The starting design is a nanobody modelled against a mostly helical face of the bacterial urease accessory protein UreF, with all three CDR loops in contact.

Target sequence: MDEHEAFLTALQIGDSFFPSGAFAYSSGLETYVFDGRVADRVSLTAFIESYLVGLVARCDLLFVKLSHTASCRPDPDEIGRLDHLLHAMKLPAELRAASMQMGRQFLQAMAGLYPSSVLQSLLRNLEARNLDGHHPVIFGAVCGATGIKTETTLLTYLYSTVSSLVSAGVRLIPLGPSDGQLAINHLKPLIARIAKEAEHLGEEDIAGFAPAVEIRSMQHEHLPVRLFKS

Starting nanobody: EVQLQESGGGLVQAGGSLRLSCAASGSSSDFLTMGWYRQAPGKQREVVAVILSTGETEYVDSVKGRFTISRDNAKNTVYLQMNSLKPEDTAVYYCNVIRYSIRLGSEWGKGTLVTVSS

Predicted structure:
């Protein structure tokens, strides 16, 4: 794939119209909206900042990067290992289910667009239950297999995440389309910085449960606890 | 590691004013959004005010026009000016900061009690 086609593919993948499934349900955004904690563009922007720095940058994005590297070698056993590792790390069952649904939908869409033996092999392994099919691992593997470079893969994943959350926010809160664009524009420097730093990180940098506990508490009604429970 | 130090709470009569501050200590860090939250006895913690790194702010409706959030990025400090205090503002007030770090994303202070007497 030439550089221009890879860029256009990244634009297609990052578009809010690309099939992404029930992402909004897995983020906890609906709970925060019902609680009145997210009610306008500023609070929506703050929610997305917390989600990016607390969950995505520390876990999911690193799996995207590692899976992308494994796909470029290629190393299908490493892709499978990363997939199962992420499965074990996604303790809330609702997050696991959403991640696997999104991964399946993404792989099916991309396999329909690109004649690739790598994508068909991934799809066969998913159908055979040899993969759990978590979206970050699948996303990285597909981008690597289609020739999208590491930096573009990370930026596209982050942008797609932000775009999906903003789209959900516009549906859940009385925001206009200009408010969504203002939120995205505010977040671009953070997206760029997270992607740049992630290029130099490895598996040893994946955060444990201490940072993830804070994010899960923010996504849940257990915030009355001084430390996010009771 | 980031530690948050809140100050400015206390007892005040209705109609009075207090100014809360929360300084983030530790190594240099990129703080994103800062905010003030409160928790009254028997109630859930609620957002009071939020300020983005750009200075844009939002407030819960019950404090609009009475409370003002501000920040000093050079000192990594967020402030809450609370005017025209009412007994229903009685709560433990917590500061929250969101910062980008591989190890930490969101930090909470220990809280400072504000009591508004009639």
């Amino acid at each position: 794939m030439d550089e221009h086609e890879a860029f256009l593919t990244a634009l297609q993948i990052g578009d809010s119209f690309f099939p992404s499934g029930a992402f909004a349900y897995s983020s906890g955004l609906e709970t925060y909206v019902f609680d009145g904690r997210v009610a306008d563009r500023v609070s929506l922007t703050a929610f997305i900042e917390s989600y990016l720095v607390g969950l995505v940058a520390r876990c999911d994005l690193l799996f995207v990067k590692l899976s992308h590297t494994a796909s470029c070698r290629p190393d299908p056993d490493e892709i499978g290992r990363l997939d199962h590792l992420l499965h074990a790390m996604k303790l809330p069952a609702e997050l696991r289910a959403a991640s696997m649904q999104m991964g399946r939908q993404f792989l099916q869409a991309m396999a329909g667009l690109y004649p690739s033996s790598v994508l068909q092999s991934l799809l066969r392994n998913l159908e055979a239950r040899n993969l759990d099919g978590h979206h970050p691992v699948i996303f990285g593997a597909v981008c690597g297999a289609t020739g999208i470079k590491t930096e573009t893969t990370l930026l596209t994943y982050l942008y797609s995440t932000v775009s999906s959350l903003v789209s959900a926010g516009v549906r859940l809160i009385p925001l206009g389309p200009s408010d969504g664009q203002l939120a995205i524009n505010h977040l671009k420097p953070l997206i760029a910085r997270i992607a740049k730093e992630a290029e130099h990180l490895g598996e040893e940098d994946i955060a444990g449960f201490a940072p993830a506990v804070e994010i899960r508490s923010m996504q849940h009604e257990h915030l009355p606890v001084r430390l996010f429970k009771s | 590691e980031v530690q948050l130090q809140e100050s400015g709470g206390g007892l005040v009569q209705a109609g009075g004013s207090l100014r809360l501050s929360c300084a983030a200590s530790g190594s240099s860090s990129d703080f994103l959004t800062m905010g003030w939250y409160r928790q009254a006895p028997g109630k859930q913690r609620e957002v009071v005010a939020v300020i983005l790194s750009t200075g844009e702010t939002e407030y819960v409706d019950s404090v609009k026009g009475r409370f003002t959030i501000s920040r000093d990025n050079a000192k990594n400090t967020v402030y809450l000016q609370m005017n025209s205090l009412k007994p229903e503002d009685t709560a433990v007030y917590y500061c929250n900061v969101i910062r980008y770090s591989i190890r930490l994303g969101s930090e909470w202070g220990k809280g400072t009690l504000v009591t508004v007497s009639s």

Residues are numbered sequentially along each chain, not by an antibody scheme. CDR1 lies against target A46, E49, L190 and R193, CDR2 meets the patch around target D40, R41 and V42, and CDR3 reaches target V53, R58 and E197. Every structure here is computed, and the effect of each swap is inferred from how a model rates the predicted interface, not from measurement.

## Trial 1: L32 and L52

What do L32→A in CDR1 and L52→M in CDR2 do to the starting design?

Prediction: Computed binding goes down sharply. Binder L32 rests against target E49 and L190, and binder L52 against target V42, T45 and H186, but the variant cannot be placed reliably. Alanine removes nonpolar surface and methionine is more flexible than leucine, so either could loosen the fit.

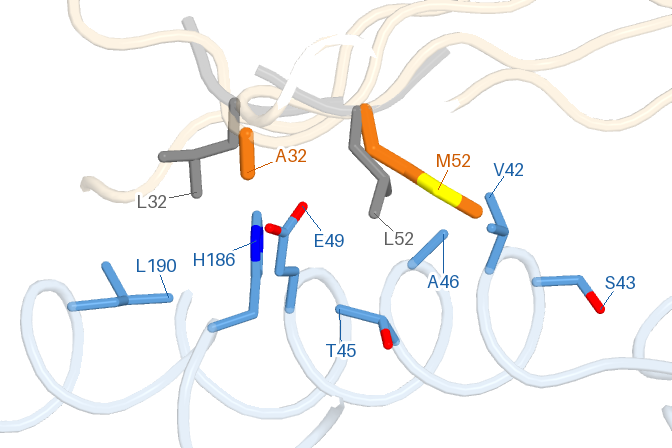
L32→A and L52→M overlaid on the earlier pose near target V42, E49, H186 and L190, with old side chains gray, new ones orange and target residues blue. In every panel, a dashed line is a polar contact in that particular model; only those that persist from model to model count as bonds in the text.

## Trial 2: E56 and S106

How does the design fare with E56→P in CDR2 and S106→K in CDR3?

Prediction: The pair is predicted to be very damaging. Binder E56 forms a salt bridge with target R41, while binder S106 has no consistent partner. Proline removes that charge and constrains the backbone, but with no dependable model of the new complex, the lysine remains a suspect too.

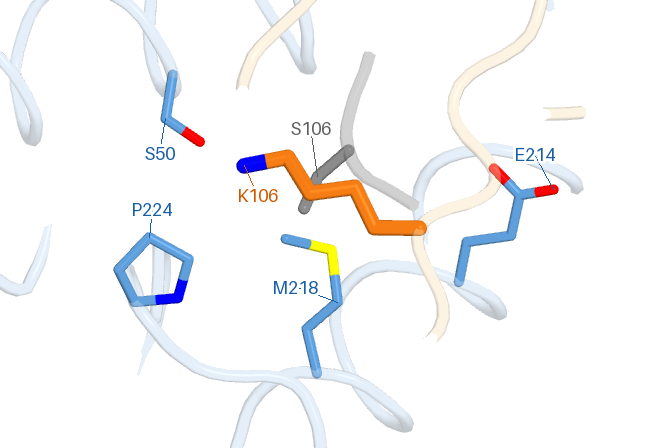
S106→K with target S50, E214, M218 and P224.

## Trial 3: D30

What follows from D30→N alone, in CDR1?

Prediction: This swap is predicted to weaken binding. Binder D30 lies against target R193 and pairs with its positive charge. The variant's placement is uncertain, but asparagine is similar in size and neutral, which suggests that the charge matters.

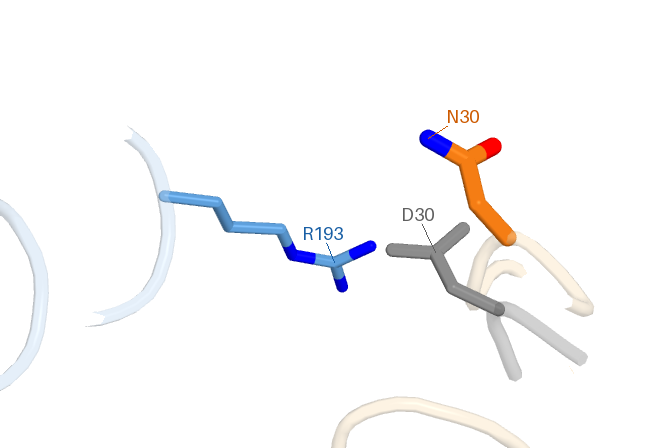
D30→N beside target R193.

## Trial 4: G105

What happens with G105→W in CDR3?

Prediction: It is predicted to be tolerated, with little change either way. Binder G105 only grazes target V53 and R58. Tryptophan settles against both, plus target G54 and H222, as the nanobody shifts. The added contact brings no clear gain, and the starting design remains the running best.

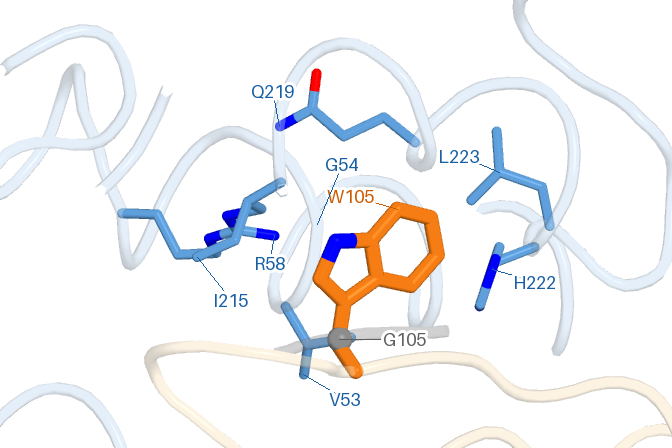
G105→W among target V53, G54, R58 and H222.

## Trial 5: E58 and Y100

What comes of combining E58→K in CDR2 with Y100→L in CDR3?

Prediction: The combination is predicted to impair binding severely. Binder E58 touches target V42 and sits near the like charge of target D40. Binder Y100 spreads over target V53, L190, R193 and I194 and hydrogen-bonds to target E197. The variant has no trustworthy pose. Lysine should suit an acidic neighbour, so losing the ring is a plausible cause, though the swaps are not tested separately.

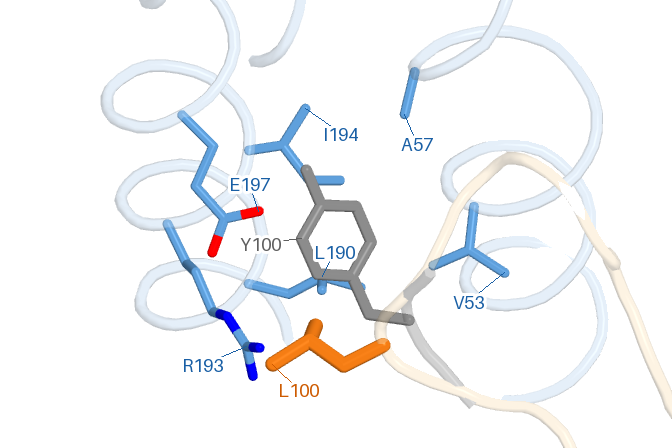
Y100→L superimposed on the earlier pose, with target V53, L190, R193, I194 and E197.

## Trial 6: T33 and G105

What if T33→H in CDR1 accompanies G105→W in CDR3?

Prediction: Computed binding goes up greatly, and both swaps enter the running best. Binder T33 touches target A46 and hydrogen-bonds to target E49. Histidine keeps those partners and adds a hydrogen bond to target S50, while binder W105 covers target S50, V53, G54, R58 and I215.

As the pose shifts, binder L32, L52 and W108 pick up target V53, A46 and M218, respectively, and binder R103 loses its backbone hydrogen bond to target R58. Since tryptophan alone changes little, histidine appears to make the difference, either by itself or in cooperation with it.

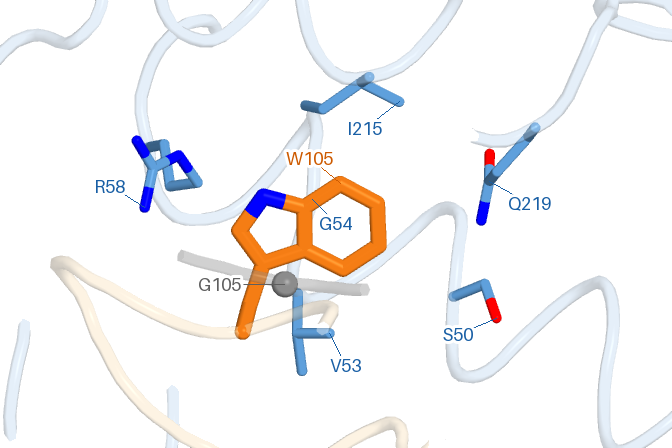
G105→W with target S50, V53, G54, R58 and I215.

## Trial 7: L32 and I98

How does the new running best respond to L32→V in CDR1 and I98→R in CDR3?

Prediction: These swaps are predicted to be very harmful. Binder L32 contacts target E49, V53 and L190, and binder I98 just brushes target S50 and V53. No reliable arrangement emerges afterwards. Valine may be too short, or arginine's bulk and charge may be hard to accommodate.

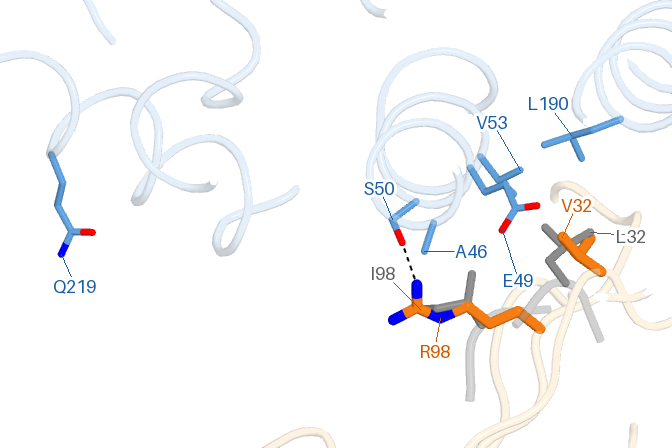
L32→V and I98→R near target E49, S50, V53 and L190.

## Trial 8: I102

What is the effect of I102→Y in CDR3?

Prediction: Computed binding falls steeply. Binder I102 leans on target L201 and makes a backbone hydrogen bond to target R58. A larger ring might displace that backbone, but the variant's position is too uncertain to confirm this.

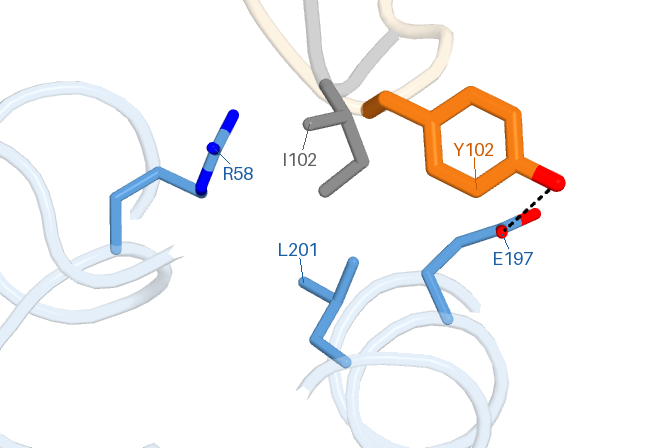
I102→Y with target R58, E197 and L201.

## Trial 9: E56 and E58

What do E56→Q and E58→H do together in CDR2?

Prediction: They are predicted to strengthen binding, and both are carried forward. Binder Q56 hydrogen-bonds to target R41 in place of the salt bridge. Binder H58 replaces a like-charge encounter with a hydrogen bond to target D40, and touches target S43 as well as V42.

The nanobody moves, parting binder W105 from target I215 and binder W108 from target M218. Relief of repulsion plausibly outweighs these losses, although neither swap is isolated.

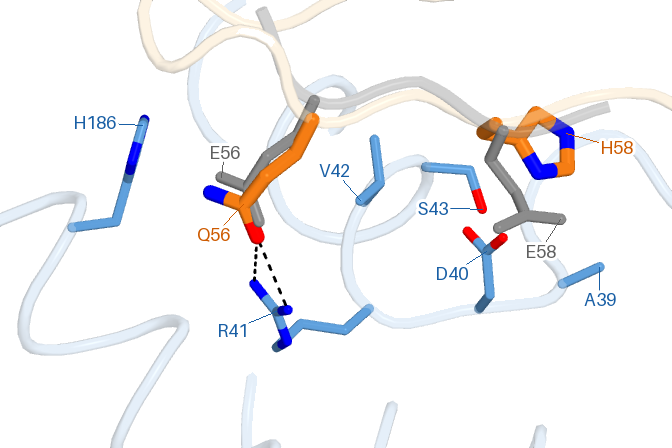
E56→Q and E58→H beside target D40, R41, V42 and S43.

## Trial 10: H58 and W105

Where do H58→D in CDR2 and W105→G in CDR3 lead?

Prediction: Together they are predicted to weaken binding greatly. Binder H58 hydrogen-bonds to target D40, and binder W105 lies across target S50, V53, G54, R58 and L223. The variant finds no convincing placement. Renewed repulsion between acids, loss of the tryptophan surface, or both could be responsible.

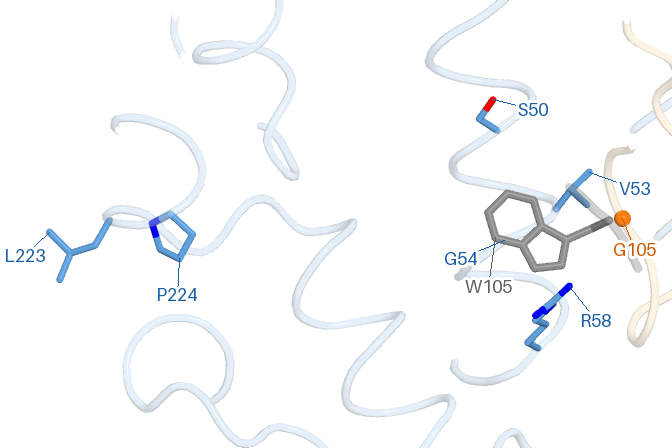
W105→G with target S50, V53, G54, R58 and L223.

## Trial 11: Y100

How does Y100→F in CDR3 turn out?

Prediction: The swap is predicted to be advantageous and joins the running best. Phenylalanine stays against target R193, I194 and E197, giving up tyrosine's hydrogen bond to E197 and its contact with target V53. These contacts do not explain the gain. Perhaps the hydroxyl costs more to pull out of water than its bond repays.

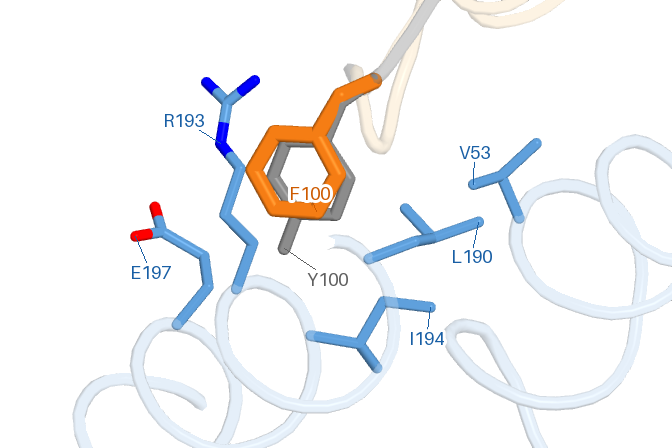
Y100→F among target V53, R193, I194 and E197.

## Trial 12: L32 and V50

What about L32→I in CDR1 with V50→I in CDR2?

Prediction: The pair is predicted to be harmless but no real improvement, so the running best stands. Binder I32 keeps target E49 and L190 but loses V53, while binder I50 firms up a marginal contact with target A46. Binder F100 also gains target L190, and binder W108 gains target E221. These modest rearrangements may cancel out.

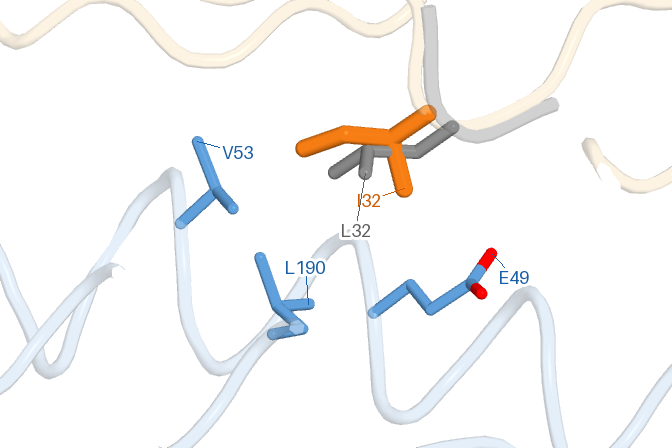
L32→I near target E49, V53 and L190.

## Trial 13: S29

What does S29→F do in CDR1?

Prediction: It is predicted to be highly damaging. Binder S29 makes a backbone hydrogen bond to target R193, and the variant cannot be positioned with confidence. Phenylalanine could in principle make the same bond, so the cause is unclear, though its bulk may reshape the loop.

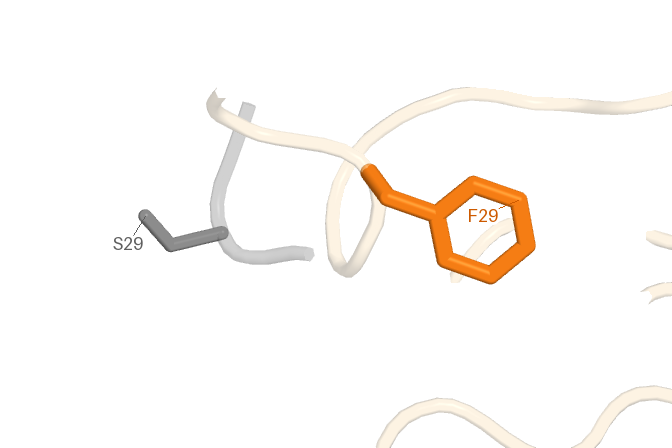
S29→F laid onto the earlier pose, with no target residue near enough to draw.

## Trial 14: F100 and W105

What results from F100→N and W105→E, both in CDR3?

Prediction: Computed binding drops far below that of the running best. Binder F100 rests on target R193, I194 and E197, and binder W105 on target V53, G54 and R58. The new complex is poorly defined. Smaller polar side chains probably cannot replace this aromatic packing, even with an arginine nearby to attract the glutamate.

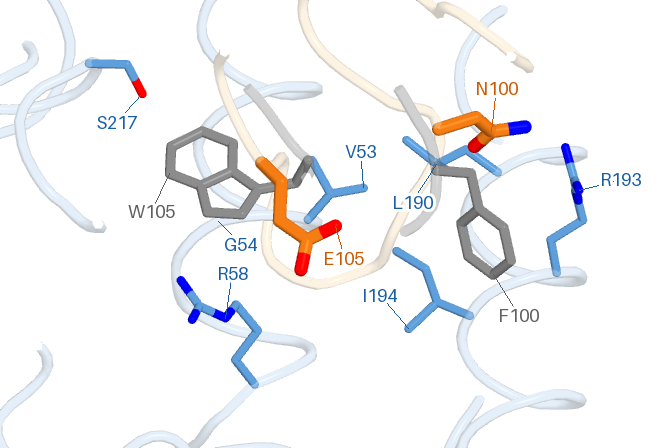
F100→N and W105→E overlaid on the earlier pose, with target V53, G54, R58, R193 and I194.

## Trial 15: L52 and F100

How do L52→W in CDR2 and F100→W in CDR3 fare?

Prediction: They are predicted to impair binding heavily. Binder L52 nestles among target V42, T45, A46 and H186, while binder F100 lies along the helix bearing target R193 and I194. No dependable pose remains, possibly because tryptophan is too large for one or both sites.

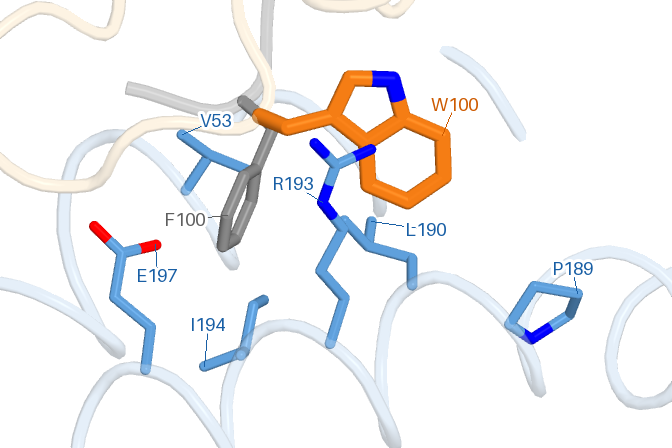
F100→W with target V53, L190, R193, I194 and E197.

## Trial 16: H33

What changes with H33→N in CDR1?

Prediction: This swap is predicted to be strongly harmful. Binder H33 touches target A46 and hydrogen-bonds to target E49 and S50, whereas the variant has no reliable placement. Asparagine can also hydrogen-bond, so histidine's reach and ring shape seem to matter.

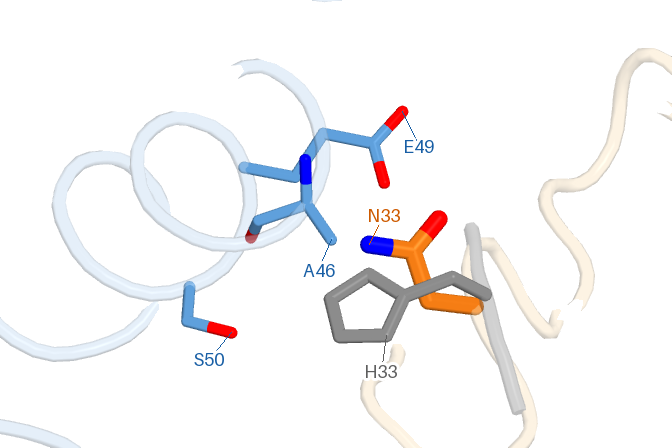
H33→N superimposed on the earlier pose beside target A46, E49 and S50.

## The overall best

The best design comes from trial 11 and carries T33→H, E56→Q, E58→H, Y100→F and G105→W. Its interface is confidently modelled, and its predicted binding is much better than that of the start.

Final nanobody: EVQLQESGGGLVQAGGSLRLSCAASGSSSDFLHMGWYRQAPGKQREVVAVILSTGQTHYVDSVKGRFTISRDNAKNTVYLQMNSLKPEDTAVYYCNVIRFSIRLWSEWGKGTLVTVSS

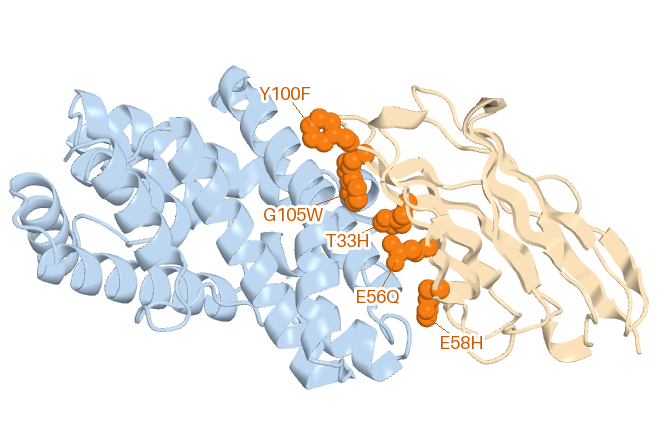
The whole final complex, with the target pale blue, the binder pale orange and side chains that differ from the start as orange spheres.

## What this target wants

In CDR1, the predictions favor an acid at binder position 30 facing target R193, leucine or isoleucine at 32 against target E49 and L190, and histidine at 33 bonding to target E49 and S50.

In CDR2, they favor keeping binder L52 near target V42 and H186, with glutamine at binder 56 and histidine at 58 as hydrogen-bonding partners for target R41 and D40. Those two swaps are supported only as a pair.

In CDR3, they favor binder F100 against target R193, I194 and E197, binder I102 beside target R58 and L201, and, in company with binder H33, tryptophan at 105 over target V53, G54 and R58.

The single swaps argue against neutralizing binder D30, shortening H33 to asparagine, or placing aromatic rings at 29 or 102. Less directly, the paired swaps warn against shrinking binder L32, replacing L52, and introducing proline at 56, an acid at 58, or a positive charge at 98 or 106. At binder 100, the predictions favor a plain phenyl ring over every alternative tried.